User: What chemical problem does this site on a LuxR family transcriptional regulator from Cytophagaceae pose for a nanobody?

Target: MKKSSQFSDFDFTSREIEILRLAKNAYSCKEIADLLFISELTVRKHRQNILLKIGCTGKKEFRKFLREIILPPP

Starting nanobody: QVQLQESGGGLVQPGGSLRLSCAASGRIFNPKAMSWFRQAPGKEREFVATADFSRDATFYADSVQGRFTVSRDNAKNTVYLQMNSLKPEDTAVYYCAIADRLPSGDTKHYWGQGTQVTVSS

Modelled complex:
Amino acid sequence: MKKSSQFSDFDFTSREIEILRLAKNAYSCKEIADLLFISELTVRKHRQNILLKIGCTGKKEFRKFLREIILPPP
Amino acid sequence: QVQLQESGGGLVQPGGSLRLSCAASGRIFNPKAMSWFRQAPGKEREFVATADFSRDATFYADSVQGRFTVSRDNAKNTVYLQMNSLKPEDTAVYYCAIADRLPSGDTKHYWGQGTQVTVSS
């Protein structure tokens, strides 16, 4: 996993940043799908692409990443 | 079924304000969110703002944060979008949408017809 707290160190799409912002606030994939008006499968696909970009292998690593990442201002 | 009616669009000068309304009617079971999206000519539809009913929270796209406010009428399935400090870039058709959780556990999404907002001198 890359050691960074700055979002610009990753090639996140705008959609990925939206999903990260909601995940950082503890929204589930189903809740994110409700809020963004996309399917839950689509949310899970975006999450998987995010995990690949950051090199995360587990839930503990991802939760730590979410606590530490600095996202662009809302 | 559920029907959404947007209203309040129009022509406004840069720096002006508009207030959009979205009223939901029909058989609604468990509304989870009502949201605003917009689509400018030649662009994909984009998220603007949401009222998250389950957590009583609001969220905004970066481009409208601090200028737009979404609010809810607690007695009705109606949301509003107060748009202040409007810019030409805000010109778009604005769509309201509702996410309704059915008794089956599935979520059904409904969309309105849209209302035109034009910001121009």

Expert: Its helices and loops mix charged side chains with greasy ones, so a binder must cover hydrophobic surface without stranding charges away from water. All structures and binding verdicts here come from computation, not measurement. Numbering is sequential along each chain, not an antibody scheme.

User: The first round puts glutamine in place of the nanobody's Lys32 and arginine in place of Ser35 in CDR1, with lysine for Arg101 and serine for Thr107 in CDR3. What happens?

Expert: The starting design has no reliable placement, so its contacts are unknown. Computed binding goes down, though the variant's placement is uncertain too.

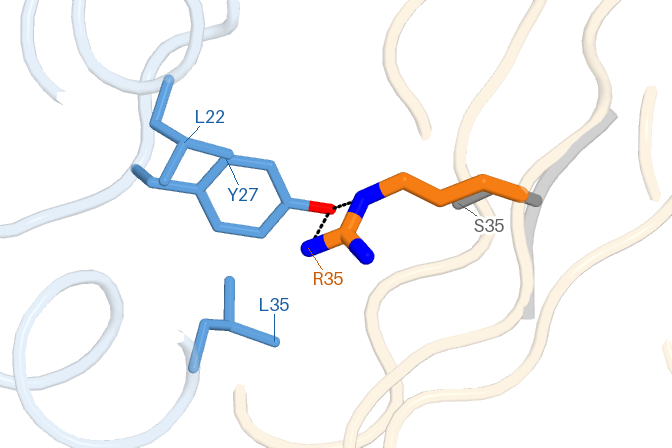
Arginine in place of Ser35 near target Leu22, Tyr27 and Leu35, with old side chains gray, new ones orange and target residues blue. Only one of the repeated predictions is pictured each time, with dashes for its possible hydrogen bonds; some don't hold up in repeat predictions, and the text doesn't count them.

User: What about tryptophan in place of Arg55, in CDR2?

Expert: Arg55 has no known partner yet. The substitution is predicted to impair binding, but without a trustworthy pose the reason is unclear.

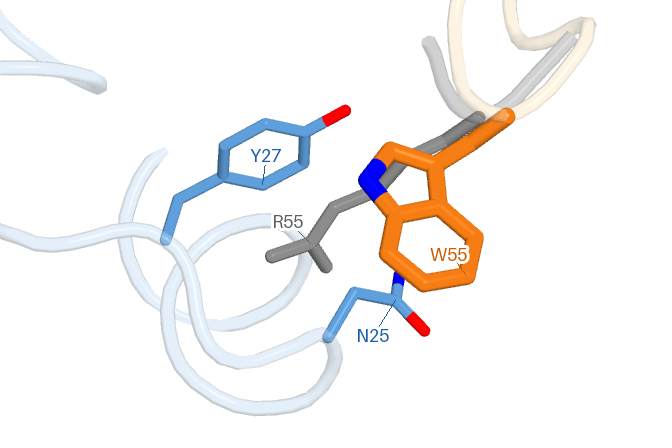
Tryptophan in place of Arg55, near target Asn25 and Tyr27.

User: And tyrosine in place of Asp52 in CDR2, with phenylalanine for Ala97, glutamate for Arg101 and valine for Thr107 in CDR3?

Expert: Their original contacts are equally unknown. Predicted affinity falls, again with no dependable structure to explain it.

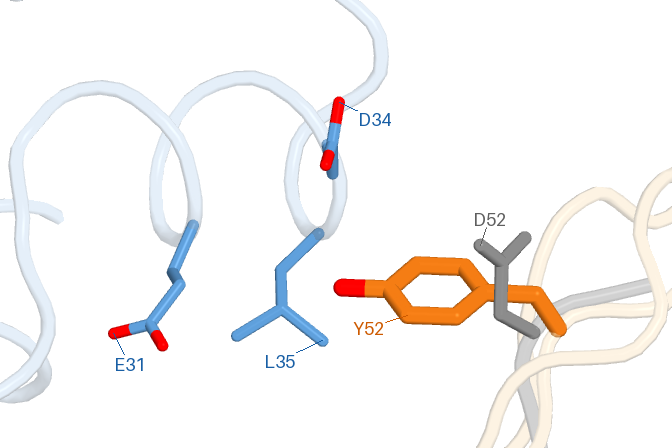
Tyrosine in place of Asp52, near target Glu31, Asp34 and Leu35.

User: Serine in place of both Asn30 in CDR1 and Ala99 in CDR3?

Expert: Neither has an established contact. Computed binding stays about level and the pose remains unresolved, so the starting design stands.

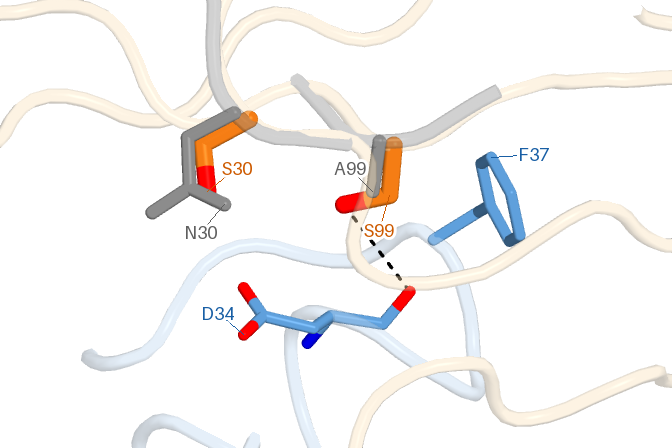
Serines in place of Ala99 and Asn30, with target Asp34 and Phe37.

User: Tryptophan in place of Ala33 in CDR1, and arginine in place of His109 in CDR3?

Expert: Neither old residue has an identifiable partner. Predicted affinity rises sharply, making this the best design so far, and a credible pose appears. Arg109 forms a salt bridge with target Asp34, hydrogen-bonds to its backbone and rests against target Phe37. Trp33 grazes target Asp34 and Leu35. Arginine's long, charged side chain plausibly suits an acid beside an aromatic ring, but the two substitutions share the credit.

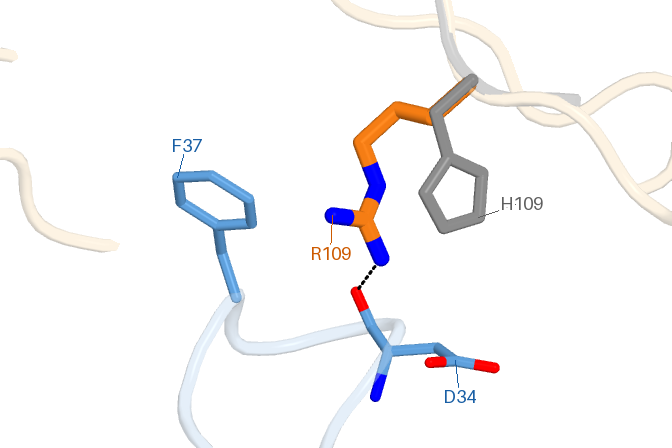
Arginine in place of His109, with target Asp34 and Phe37.

User: Suppose alanine returns in place of Trp33 and histidine in place of Arg109, with glutamate for Arg101 and glycine for Leu102 in CDR3?

Expert: The first two make the contacts just described, while the others touch nothing consistently. Computed binding drops steeply and the pose becomes unreliable, probably because both new anchors are gone.

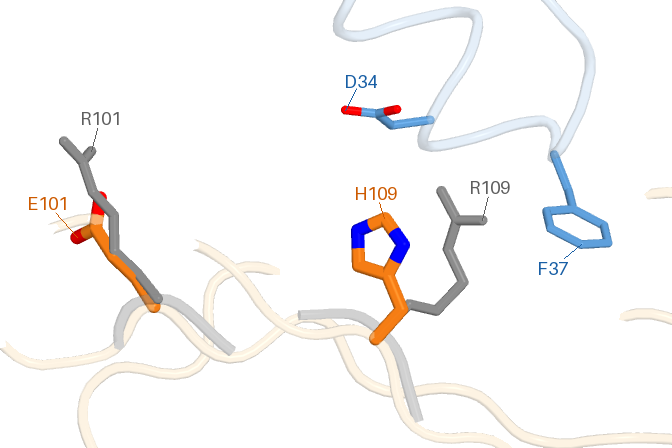
Histidine in place of Arg109 and glutamate in place of Arg101, overlaid on the earlier pose with target Asp34 and Phe37.

User: What does arginine in place of Lys32 do in CDR1?

Expert: Lys32 has no lasting contact. The substitution is predicted to improve binding and is kept. Arg32 makes a salt bridge with target Glu31, and neighbouring Trp33 settles against target Tyr27, Glu31 and Leu35. The charge is unchanged, so arginine's reach and broad hydrogen-bonding tip probably matter.

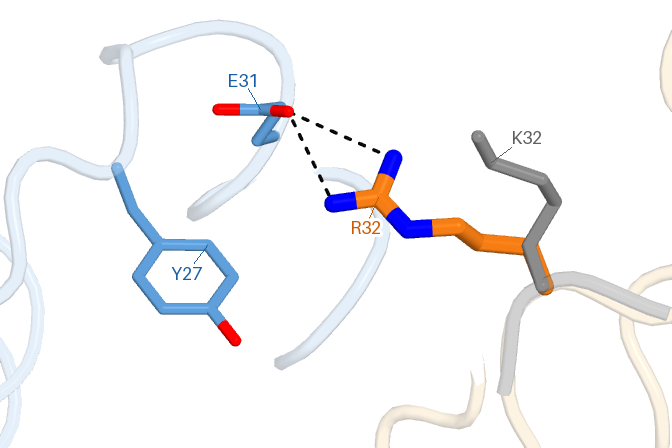
Arginine in place of Lys32, with target Tyr27 and Glu31.

User: Serine in place of Trp33, with histidine in place of Arg109?

Expert: Trp33 lies against target Tyr27, Glu31, Asp34 and Leu35 and hydrogen-bonds to Asp34, while Arg109 holds target Asp34 and Phe37. Predicted affinity falls a long way, and no convincing pose remains. Arg32 apparently cannot make up for losing the large ring and the other arginine together.

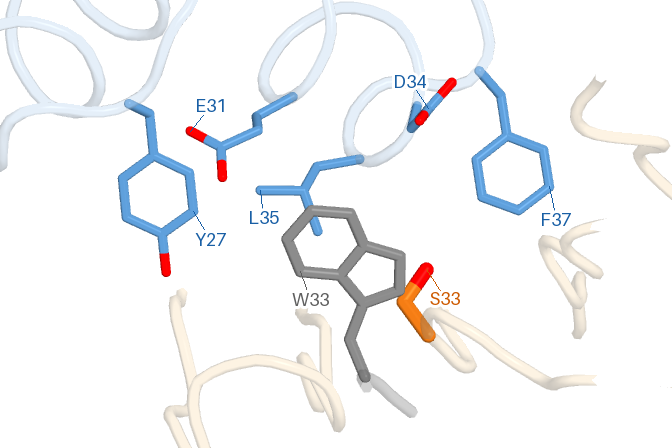
Serine in place of Trp33, with target Tyr27, Glu31, Asp34, Leu35 and Phe37.

User: Isoleucine in place of Pro31 in CDR1, and serine in place of Ala97 in CDR3?

Expert: Neither old residue engages the target steadily. Computed binding goes up, and both substitutions join the best design so far. The new residues find no partners either, and Trp33 stops packing against target Asp34, so contacts do not explain the gain. Removing proline might let CDR1 relax.

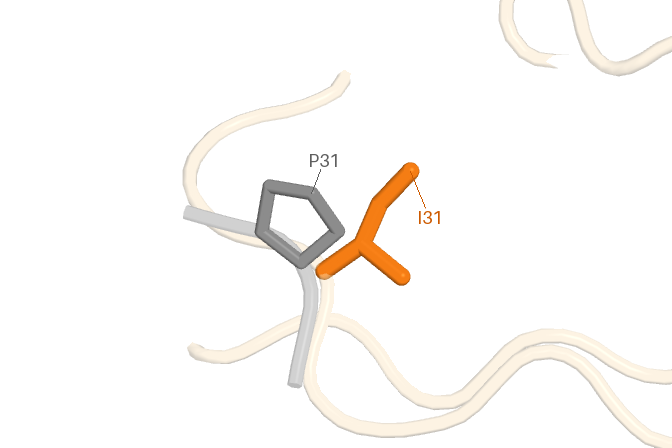
Isoleucine in place of Pro31, with no target residue close enough to draw.

User: Tyrosine in place of Arg32 and glutamate in place of Trp33, plus serine for Asp52 and glutamate for Arg55 in CDR2?

Expert: Both arginines pair with target Glu31. Trp33, Asp52 and Arg55 all lean on target Tyr27, with Asp52 hydrogen-bonding to it. Trp33 also covers target Leu35, and Arg55 bonds to the backbone of target Asn25 and Ala26. The set is predicted to impair binding severely, leaving no reliable pose. Removing two positive charges and adding glutamates near target Glu31 probably turns attraction into repulsion.

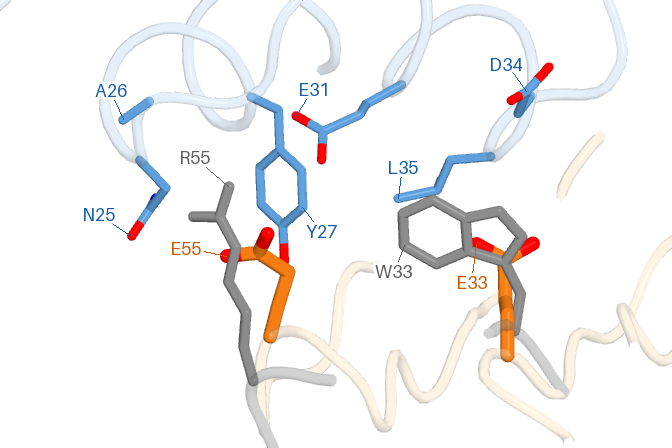
Glutamates in place of Arg55 and Trp33, overlaid on the earlier pose with target Asn25, Ala26, Tyr27, Glu31, Asp34 and Leu35.

User: Serine in place of both Phe29 and Asn30, in CDR1?

Expert: Neither has a steady partner. Predicted affinity falls, so the pair is dropped. The serines make no stable contact, and Trp33 regains its packing on target Asp34, which leaves the loss unexplained.

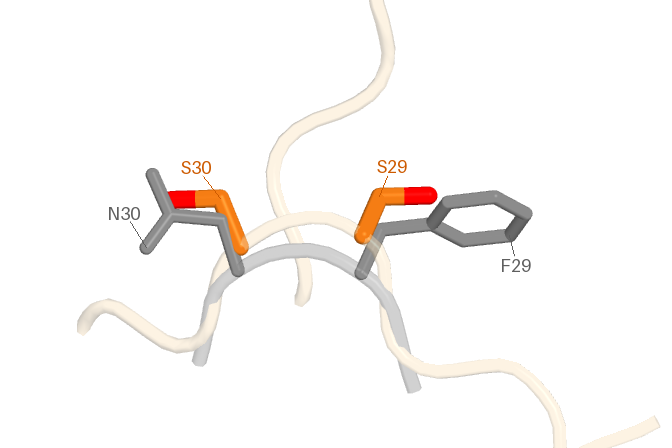
Serines in place of Phe29 and Asn30, with no target residue close enough to draw.

User: Tyrosine in place of Arg32, with glycine in place of Asp52?

Expert: Arg32 pairs with target Glu31, and Asp52 hydrogen-bonds to and touches target Tyr27. Computed binding goes down sharply, and the placement becomes uncertain. Tyrosine cannot form a salt bridge and glycine has no side chain, so either loss could be responsible.

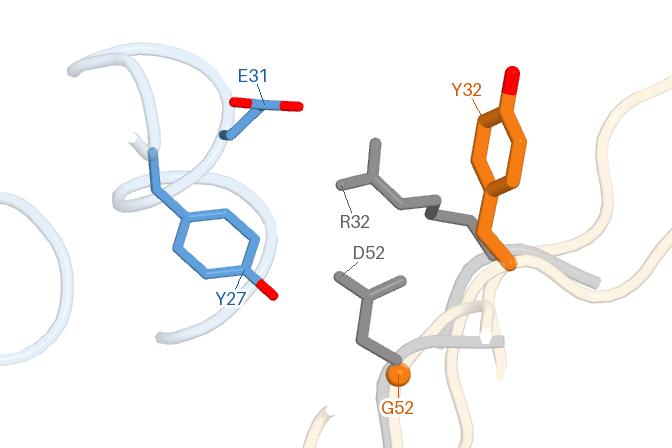
Tyrosine in place of Arg32 and glycine in place of Asp52, overlaid on the earlier pose with target Tyr27 and Glu31.

User: Valine in place of Ser54, in CDR2?

Expert: Ser54 makes no persistent contact. Predicted affinity is essentially unchanged, and serine stays. Valine finds no partner either, suggesting a tolerant position.

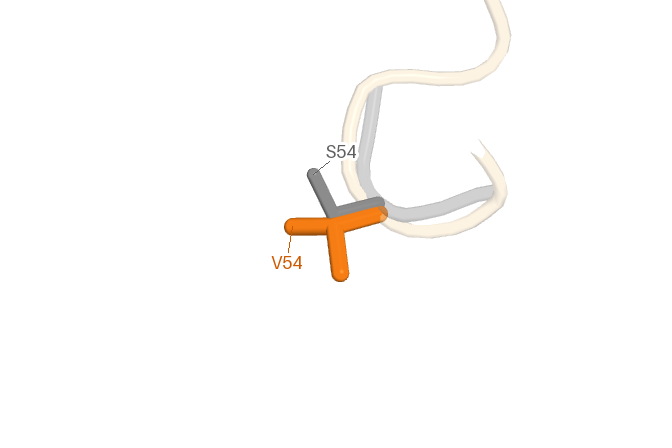
Valine in place of Ser54, with no target residue close enough to draw.

User: And serine in place of Asn30 alone?

Expert: Asn30 has no regular hold on the target. Computed binding holds about steady, and asparagine stays. Serine likewise goes unpartnered, so the earlier loss probably involved replacing Phe29, alone or in combination.

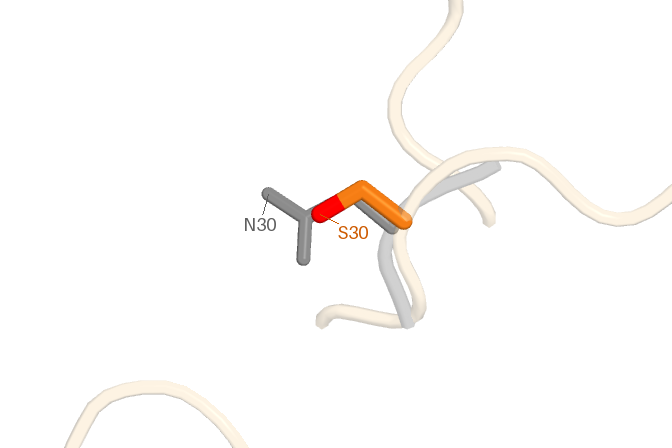
Serine in place of Asn30, with no target residue close enough to draw.

User: Tyrosine in place of Phe29, asparagine for Arg32, serine for Asp52 and valine for Arg109?

Expert: Phe29 has no steady contact, but Arg32 holds target Glu31, Asp52 holds Tyr27, and Arg109 meets Phe37 and the Asp34 backbone. Predicted affinity plunges, with no trustworthy pose. The shorter, neutral replacements probably cannot sustain those three attachments.

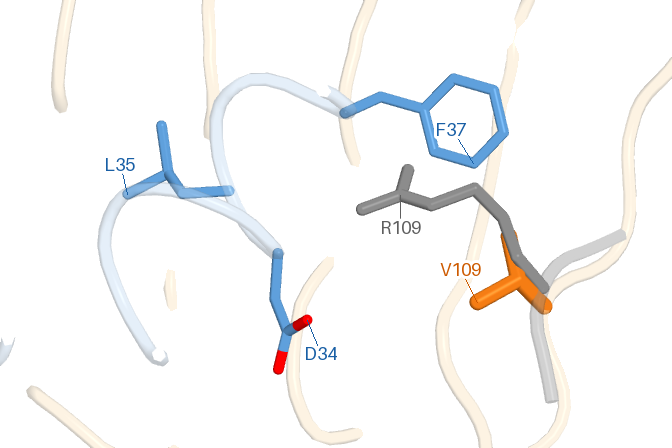
Valine in place of Arg109, overlaid on the earlier pose with target Asp34, Leu35 and Phe37.

User: Serine in place of both Arg32 and CDR2's Thr50, with glycine for Arg55 and histidine for Arg109?

Expert: Thr50 touches target Leu35, and the arginines engage target Glu31, Tyr27, Phe37 and nearby backbone. This is predicted to impair binding greatly, and the pose is lost. Stripping three arginines from an acidic patch is the likeliest cause.

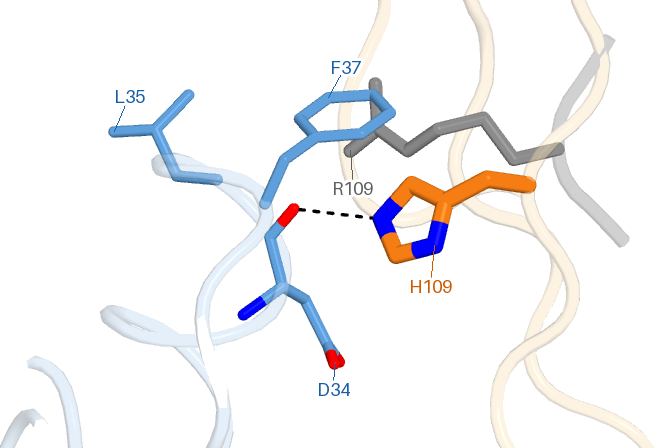
Histidine in place of Arg109, with target Asp34, Leu35 and Phe37.

User: Serine in place of Phe29, valine for both Thr50 and Ser54, and leucine for Arg101?

Expert: Only Thr50 has a steady contact, with target Leu35. Computed binding goes up, and all four are kept. Val50 still touches that leucine, and trading a hydroxyl for a methyl may suit it. The other three have no stable partners, but in CDR3, Asp106 gains a salt bridge with target Lys30, and Thr107 hydrogen-bonds to and packs against target Asp34. No single substitution can be credited, and Ser29, part of an earlier loss, is at least tolerable here.

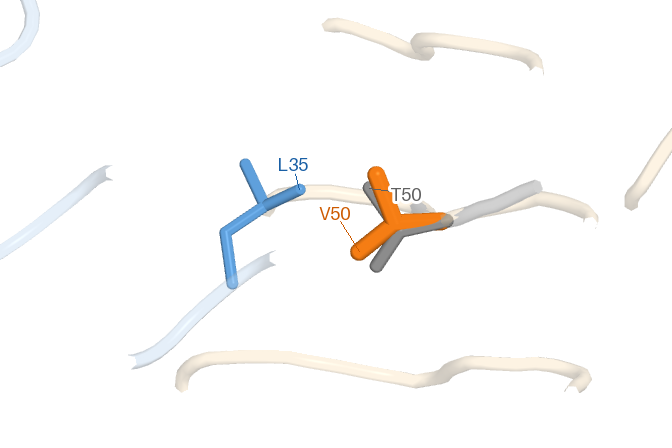
Valine in place of Thr50, with target Leu35.

User: Which design is best overall?

Expert: This last one, with a confidently modelled interface and far better predicted binding than the start: QVQLQESGGGLVQPGGSLRLSCAASGRISNIRWMSWFRQAPGKEREFVAVADFVRDATFYADSVQGRFTVSRDNAKNTVYLQMNSLKPEDTAVYYCSIADLLPSGDTKRYWGQGTQVTVSS

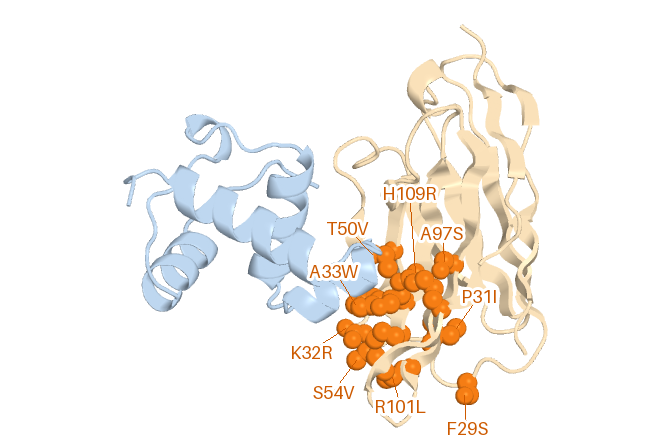
The final complex, with the target pale blue, the nanobody pale orange and side chains that differ from the start as orange spheres.

User: What does this target want from a binder?

Expert: The predictions favor arginines at nanobody positions 32 and 55 for target Glu31, and at 109 for target Asp34 and Phe37. They favor a large aromatic, Trp33, over target Tyr27 and Leu35, with Asp52 hydrogen-bonding to that tyrosine and Val50 against the leucine. Asp106 answers target Lys30, and Thr107 offers Asp34 a hydrogen bond.

Unchanged residues complete the modelled interface. The nanobody's framework Phe37, Arg45, Phe47 and Trp111 cover the hydrophobic stretch from target Leu35 to Phe37. Phe59 meets target Leu22, Asp62 meets Ser14 and Glu18, and Gln65 meets Pro74.

Positions 30 and 54 look tolerant. The predictions argue against shrinking Trp33 or Asp52, neutralising the three arginines, or adding acids near target Glu31, though most of that evidence comes from combined substitutions.